Engineer: The target is the phage minor structural protein GP20 from Paracoccus, possibly just one domain of it: MTEEEMQAQIDKLTKAQEAMAAKNDELLSEVKAERAKRREAEAAAEQAARDAEEKATEAAEKAGDVETLRKQLEAKHAKDIEKLTRERDDAAGQLNKLVIDGGIDSALDAAGMAPAFKKMLRLSFAADHQIEIKDGQAFVGGDALAEVVKKWTESDEISGLKAAGQANGSGAPGGGKQISKSLSDMGDAERLALAREGKLKAAQGQ

The starting minibinder is: MSEDEILDEIEELLEQVKQTQIKVTNMVKEIMSGGGNDEGMKLAIELLIQAFKLFARIQQKALRLREELKRRRRRR

Predicted structure:
Amino acid sequence: MTEEEMQAQIDKLTKAQEAMAAKNDELLSEVKAERAKRREAEAAAEQAARDAEEKATEAAEKAGDVETLRKQLEAKHAKDIEKLTRERDDAAGQLNKLVIDGGIDSALDAAGMAPAFKKMLRLSFAADHQIEIKDGQAFVGGDALAEVVKKWTESDEISGLKAAGQANGSGAPGGGKQISKSLSDMGDAERLALAREGKLKAAQGQ
Amino acid sequence: MSEDEILDEIEELLEQVKQTQIKVTNMVKEIMSGGGNDEGMKLAIELLIQAFKLFARIQQKALRLREELKRRRRRR
Repeated sequence: MTEEEMQAQIDKLTKAQEAMAAKNDELLSEVKAERAKRREAEAAAEQAARDAEEKATEAAEKAGDVETLRKQLEAKHAKDIEKLTRERDDAAGQLNKLVIDGGIDSALDAAGMAPAFKKMLRLSFAADHQIEIKDGQAFVGGDALAEVVKKWTESDEISGLKAAGQANGSGAPGGGKQISKSLSDMGDAERLALAREGKLKAAQGQ
Repeated sequence: MSEDEILDEIEELLEQVKQTQIKVTNMVKEIMSGGGNDEGMKLAIELLIQAFKLFARIQQKALRLREELKRRRRRR
């Protein structure tokens, strides 16, 4: 393939990516707007329910209706328990997500996946697999998470991102090795550039 | 899976496609500015192909979830 043919292919692939990005931005905008509407409606309904409950309690207190007040206090206690139970379950779910995400990330690192793609690869893997937690460990269909991730990274769709991010030190002449290293550290290179610009401030502050 | 959970997953998937596309664009620019030899061009082509496959797969998942959401709204 000639240099002109490779440049033309790069241009074609770049245009295809731009079209996908435009579609992605359109969908993302629509989803964010819909989520904002749903959150607003939910907050309004919750506030209305709290206001109604408060009014009912005040009315029972003014009327001296001990039985109604007792029932309302019992209902409030049950709601408080339910809320605390949901908060506990949410926290447990967040902890499980950290175990799963950490397990996938570690397995992707062990497989030599490019760091720039790691979060995207984690989300892609999670979208296609049912991951379960047992005794603080993650499994996919009874197999250890790390084994399933490793096998998945060897597939034709994913393994190319390993080759792009890693040279075994025996890669192509100079340009190939340097390019592979650059791909592996692309996100870090951007952060390092920003740190270098702030380097004088840090030295002065210390 | 509730409608709110479906929307949350769609947003997460689409946001990650967006962020990773920015990274891929920057990586291709770095490859092309770093010499532009045949090995660099081959690497850029391979990167673009593999990244595009990954983006398409994830975006298709998001579209399927959105279609599921529209289906549930028609029944309600």

Analyst: All structures and effects here are computed, not measured, so real binding may differ.

Engineer: Is the binder variant Q19R+M41I+A56S+I58T worth synthesizing for tighter binding?

Analyst: Probably not; predicted binding looks unchanged. On the binder's second helix, I41 keeps target M6 and I10 but gives up target E3 and Q7, and the smaller T58 only grazes target M120 and S124. Positions 19 and 56 make little contact either way. The starting design remains the incumbent.

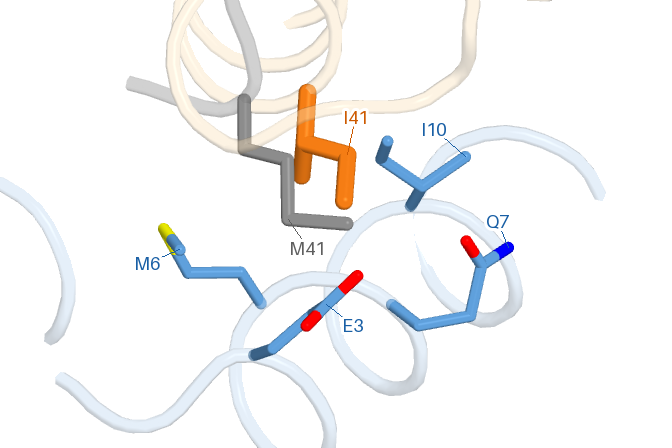
Binder mutation M41I beside target E3, M6, Q7 and I10, with the old side chain gray, the new one orange and target residues blue. The close-ups each come from a single predicted structure, whose polar contacts are dashed; the text goes by what most predictions agree on, which may be fewer bonds.

Engineer: Does L43V+R57M compromise recognition of the target?

Analyst: No, modelled recognition is unaffected, and the incumbent stays. Binder position 57 trades salt bridges to target D128 and E157 for nonpolar contact with target I158, so those bridges appear dispensable. Neither side chain at 43 makes steady contact.

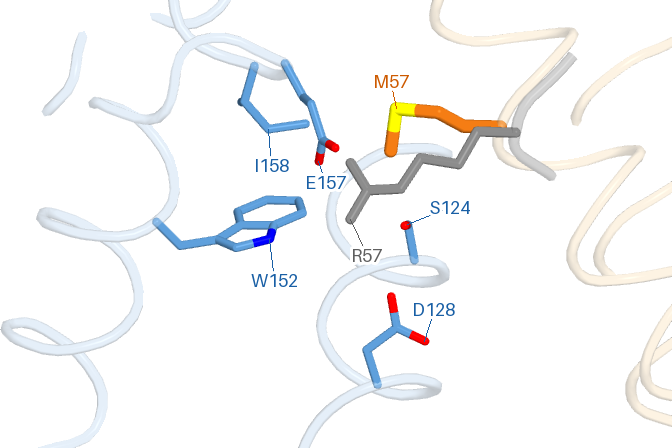
Binder R57M with target S124, D128, E157 and I158.

Engineer: If we swap in E11W+M27Q+E46D+K61R, does the binder hold on any differently?

Analyst: Not really; the expected hold is the same. On the first helix, binder W11 forfeits a salt bridge to target R35 but adds packing against target L28, perhaps an even exchange. Binder Q27 lets go of target M186, R61 still meets target A127, and D46 stays off the interface. Nothing is carried forward.

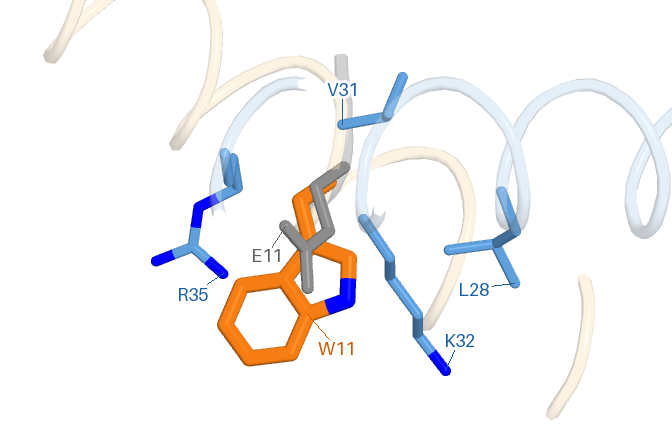
Binder E11W with target L28, V31, K32 and R35.

Engineer: Does binding survive M27F+L43V+Q50M+R57V intact?

Analyst: Yes, it is predicted intact, with no gain to keep. Binder M50 lies against target loop residues G160 and L161, as glutamine did. Binder V57 gives up the salt bridges and touches target S124, F27 moves from target M186 to R191, and V43 reaches target I179.

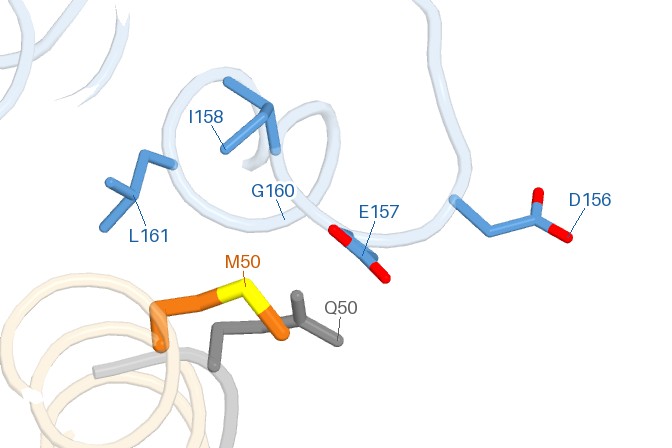
Binder Q50M with target E157, I158, G160 and L161.

Engineer: Should I49E+R66K be considered a gain-of-binding variant?

Analyst: No, it is computed to be neutral, so the incumbent stands. Binder K66 preserves the positive charge and the salt bridge to target E30. Binder E49 still rests on target L13, plausibly through the nonpolar stem of its side chain.

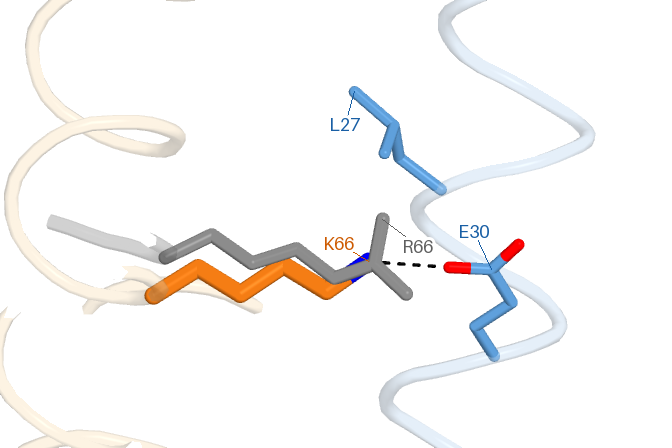
Binder R66K with target L27 and E30.

Engineer: Would K42N+A44L+I45L+L48I be worth making?

Analyst: No, it is predicted to bind far worse, and we drop it. In the incumbent, these positions cover target M6, Q9, I10 and L13; the variant has no reliable placement on the target. Enlarging binder A44 and altering the branching at 45 and 48 may spoil a close fit between helices, but no single mutation can be blamed.

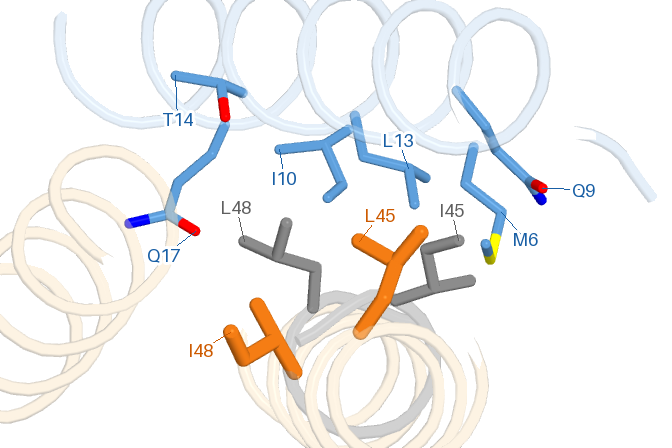
Binder I45L and L48I, laid onto the earlier design's pose, with target M6, Q9, I10 and L13.

Engineer: Does E3V+D8E+Q21I+F55L compromise recognition?

Analyst: No, predicted recognition improves, making this the incumbent. Binder Q21 hydrogen-bonded to target Q17 through a backbone atom and touched A21; I21 packs against target Q17, M20 and A21. Binder L55 retains target M20 and M120. Binder V3 and E8 replace salt bridges with packing on target R38 and R35, respectively. Better nonpolar cover around target M20 could explain the gain, though the mutations share the credit.

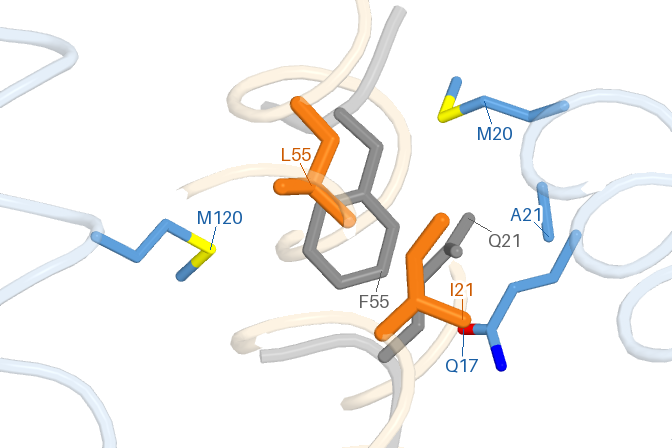
Binder Q21I and F55L with target Q17, M20, A21 and M120.

Engineer: With V3E+D38E+Q50E+K61Q, does the binder hold on differently?

Analyst: Yes, it loses much of its modelled hold and is discarded. The binder shifts position: its E50 leaves target L161, and its Q61 leaves target A127. Binder E3 regains the salt bridge to target R38, and E38 still meets target M6. Added negative charge near the target's acidic D156 and E157 may be unwelcome, but that is an inference.

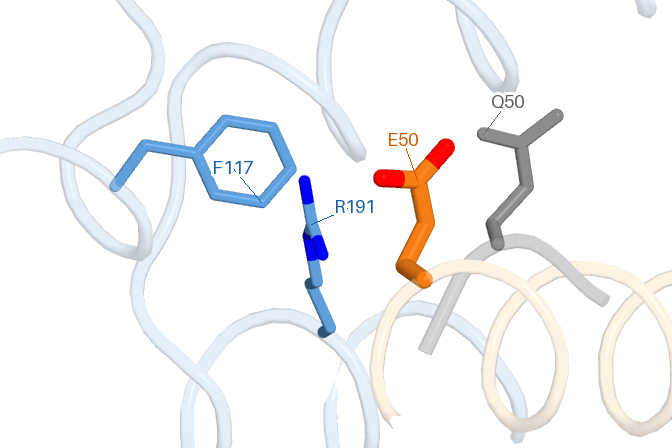
Binder Q50E with target F117 and R191, the old binder laid onto the new pose.

Engineer: Does binding come through M32L+M41K+L54I+R57K intact?

Analyst: Yes, it is expected to be intact but no better, so the incumbent stays. Binder L32 and K41 both keep target I10, and I54 keeps target M120 and I158. Binder K57 bridges to target E157 but no longer D128. Similar shapes or long side chains seem to preserve the packing.

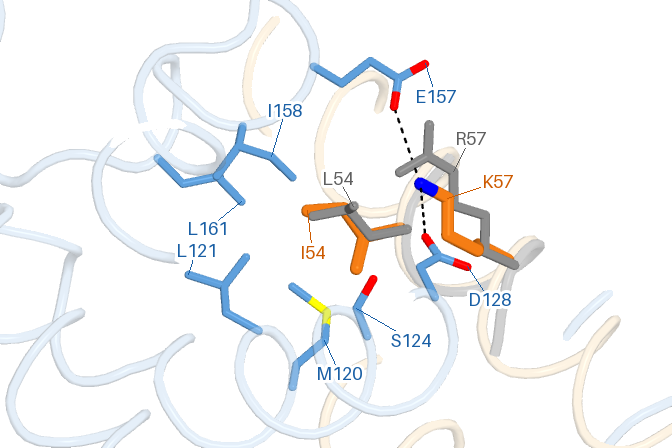
Binder L54I and R57K with target M120, D128, E157 and I158.

Engineer: Is V3L+L7I+V24I+S33N a gain-of-binding variant?

Analyst: No, the predicted loss is large, and we set it aside. The incumbent's V3 and L7 lie along target E34, R35 and R38, its V24 meets target F117, and its S33 has no steady partner. The variant finds no dependable pose, and the old contacts don't explain why such mild mutations cost so much.

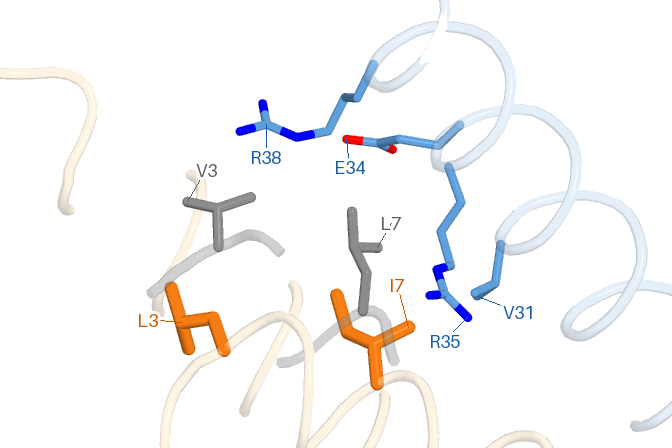
Binder L7I and V3L, laid onto the earlier design's pose, with target V31, E34, R35 and R38.

Engineer: Is S33A+L48R+L54I+K61L worth synthesizing?

Analyst: Probably not; computed binding matches the incumbent's, which we keep. Binder R48 leaves target I10, packs along L13 and T14, and hydrogen-bonds to Q17, its long stem apparently standing in for leucine. Binder I54 retains target M120 and I158, L61 retains target A127, and A33 makes no steady contact.

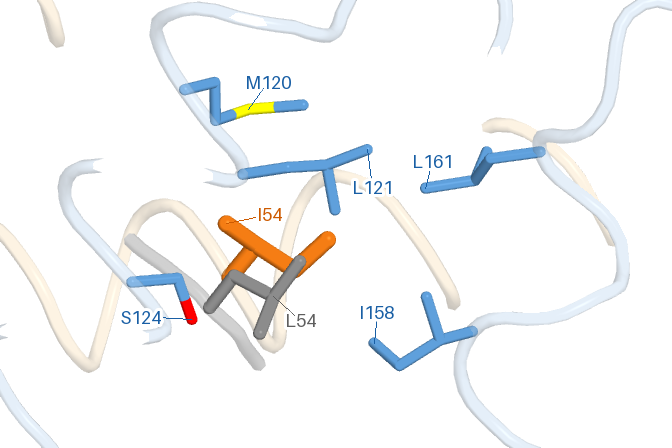
Binder L54I with target M120, S124, I158 and L161.

Engineer: Does recognition suffer with E8D+V17N+L63W+R73L?

Analyst: No, it is predicted to be unaffected, leaving the incumbent in place. Binder D8 forms a salt bridge with target R35, N17 turns packing on target N24 into a hydrogen bond, and W63 extends from target L27 to K23. However, binder L73 loses the bridge to target E34, and binder I21 slips off target M20. Gains and losses may cancel.

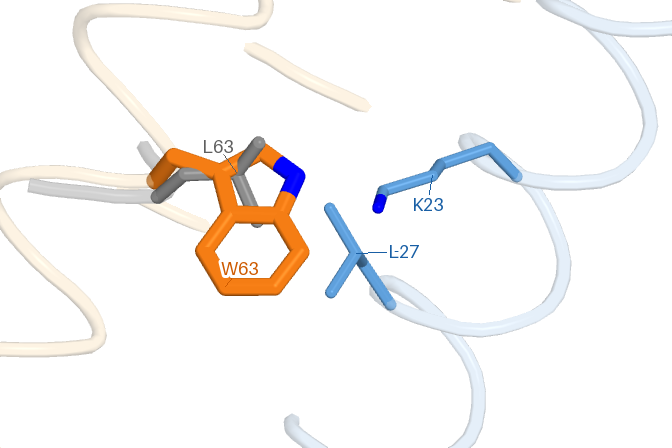
Binder L63W with target K23 and L27.

Engineer: If we swap in L48M+I58L, does the hold change?

Analyst: Yes, it holds on better in the prediction and becomes the incumbent. Binder M48 keeps target L13 while exchanging I10 for T14. Binder L58 stays on target L123 and S124 but leaves M120, and binder L43 picks up target I179. Both new side chains favor helices and may fit more comfortably, though their effects aren't separated.

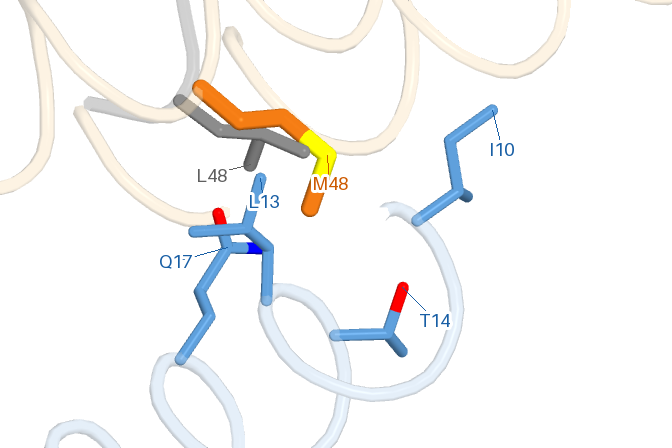
Binder L48M with target I10, L13, T14 and Q17.

Engineer: Does binding survive E8Q+E12R+Q16F+L47A?

Analyst: No, modelled binding weakens, so the incumbent stays. Binder E12 had a salt bridge to target K97, whereas R12 puts like charges together. Shrinking binder L47 to alanine removes its contact with target F117. Binder Q8 and F16 keep their partners, but the pose moves and binder T20 loses target F117 and M120. Repulsion and lost packing probably both contribute.

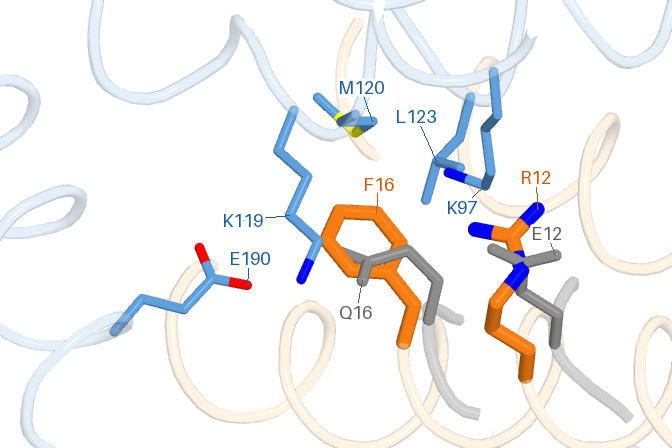
Binder Q16F and E12R with target K97, K119, M120 and L123.

Engineer: Should V3E+L7Y+D38S+L54I count as a gain-of-binding variant?

Analyst: Yes, it gains predicted binding and takes over as incumbent. Binder L7 touched target E34 and R35; the larger Y7 also reaches V31 and R38, and an aromatic ring suits the flanks of such long side chains. Binder S38 removes a negative charge near target E3. Binder E3 and I54 keep their partners, while D4 gains salt bridges to target R35 and R39. Tyrosine is a plausible contributor, though never tested alone.

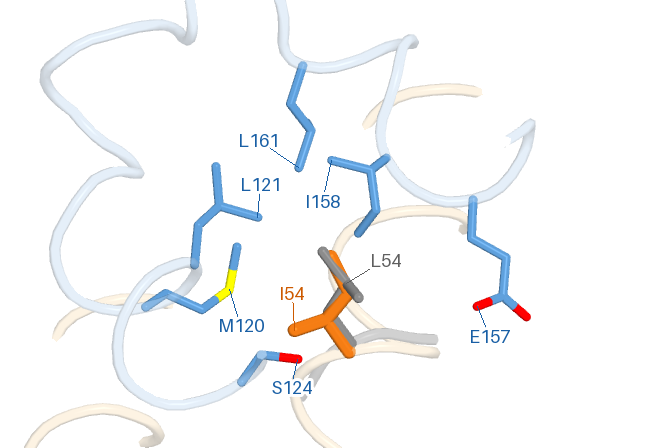
Binder L54I with target M120, S124, I158 and L161.

Engineer: Is S38D+M48L+Q50A+I54F worth synthesizing for a tighter binder?

Analyst: Probably not; expected binding is about the same, and the incumbent stands. Binder F54 keeps target M120 and I158 and spreads onto L121, W152, L161 and their neighbors. Meanwhile, binder D38 again sits near the like charge of target E3, and R57 loses target D128. Binder L48 returns to target I10, and A50 touches target L161. Broader contact alone doesn't guarantee improvement.

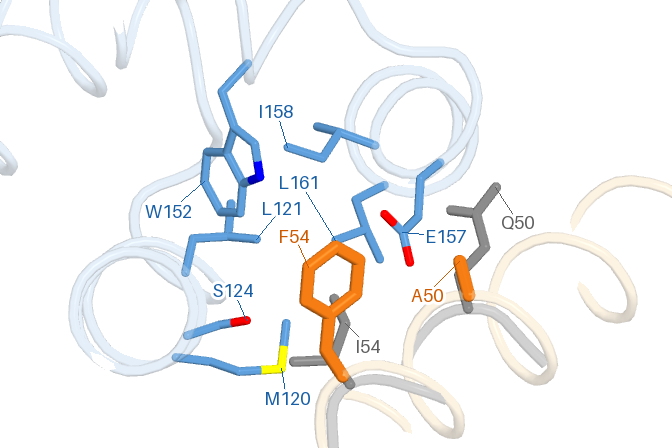
Binder I54F and Q50A with target M120, L121, W152, I158 and L161.

Engineer: Which candidate is best overall?

Analyst: The incumbent, predicted to bind far better than the start. Its net mutations are L7Y+D8E+Q21I+D38S+L48M+L54I+F55L+I58L, giving: MSEDEIYEEIEELLEQVKQTIIKVTNMVKEIMSGGGNSEGMKLAIELMIQAFKILARLQQKALRLREELKRRRRRR

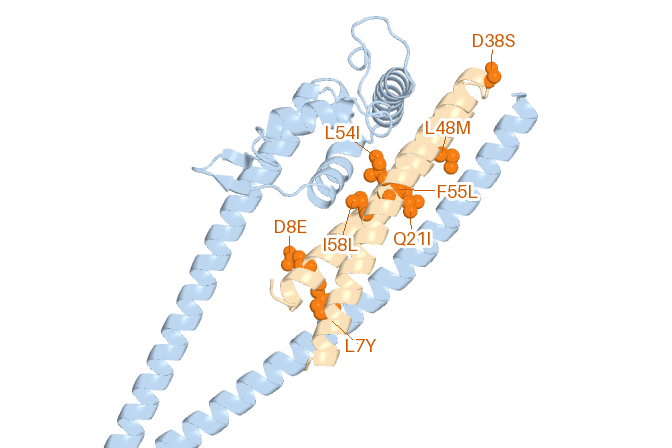
The final complex, with the target pale blue, the binder pale orange and side chains that differ from the start as orange spheres.

Engineer: What does this target want from a binder?

Analyst: The predictions favor nonpolar packing along both binder helices: I21 and L55 around target M20, I45 and M48 along target M6 to T14, L47 on target F117, and I54 and L58 against the target's M120 to S124 stretch. At the target's basic R35, R38 and R39 patch, they favor binder Y7 with acidic neighbors at 4 and 8. Binder positions 27 and 57 tolerate varied chemistry.

The cautions all come from combined mutations. Avoid positive charge at binder 12, a tiny residue at 47, and acid at 50. Be wary of reshaping 42, 44, 45 and 48 together, or 3, 7, 24 and 33, since even conservative-looking sets can undo the predicted complex.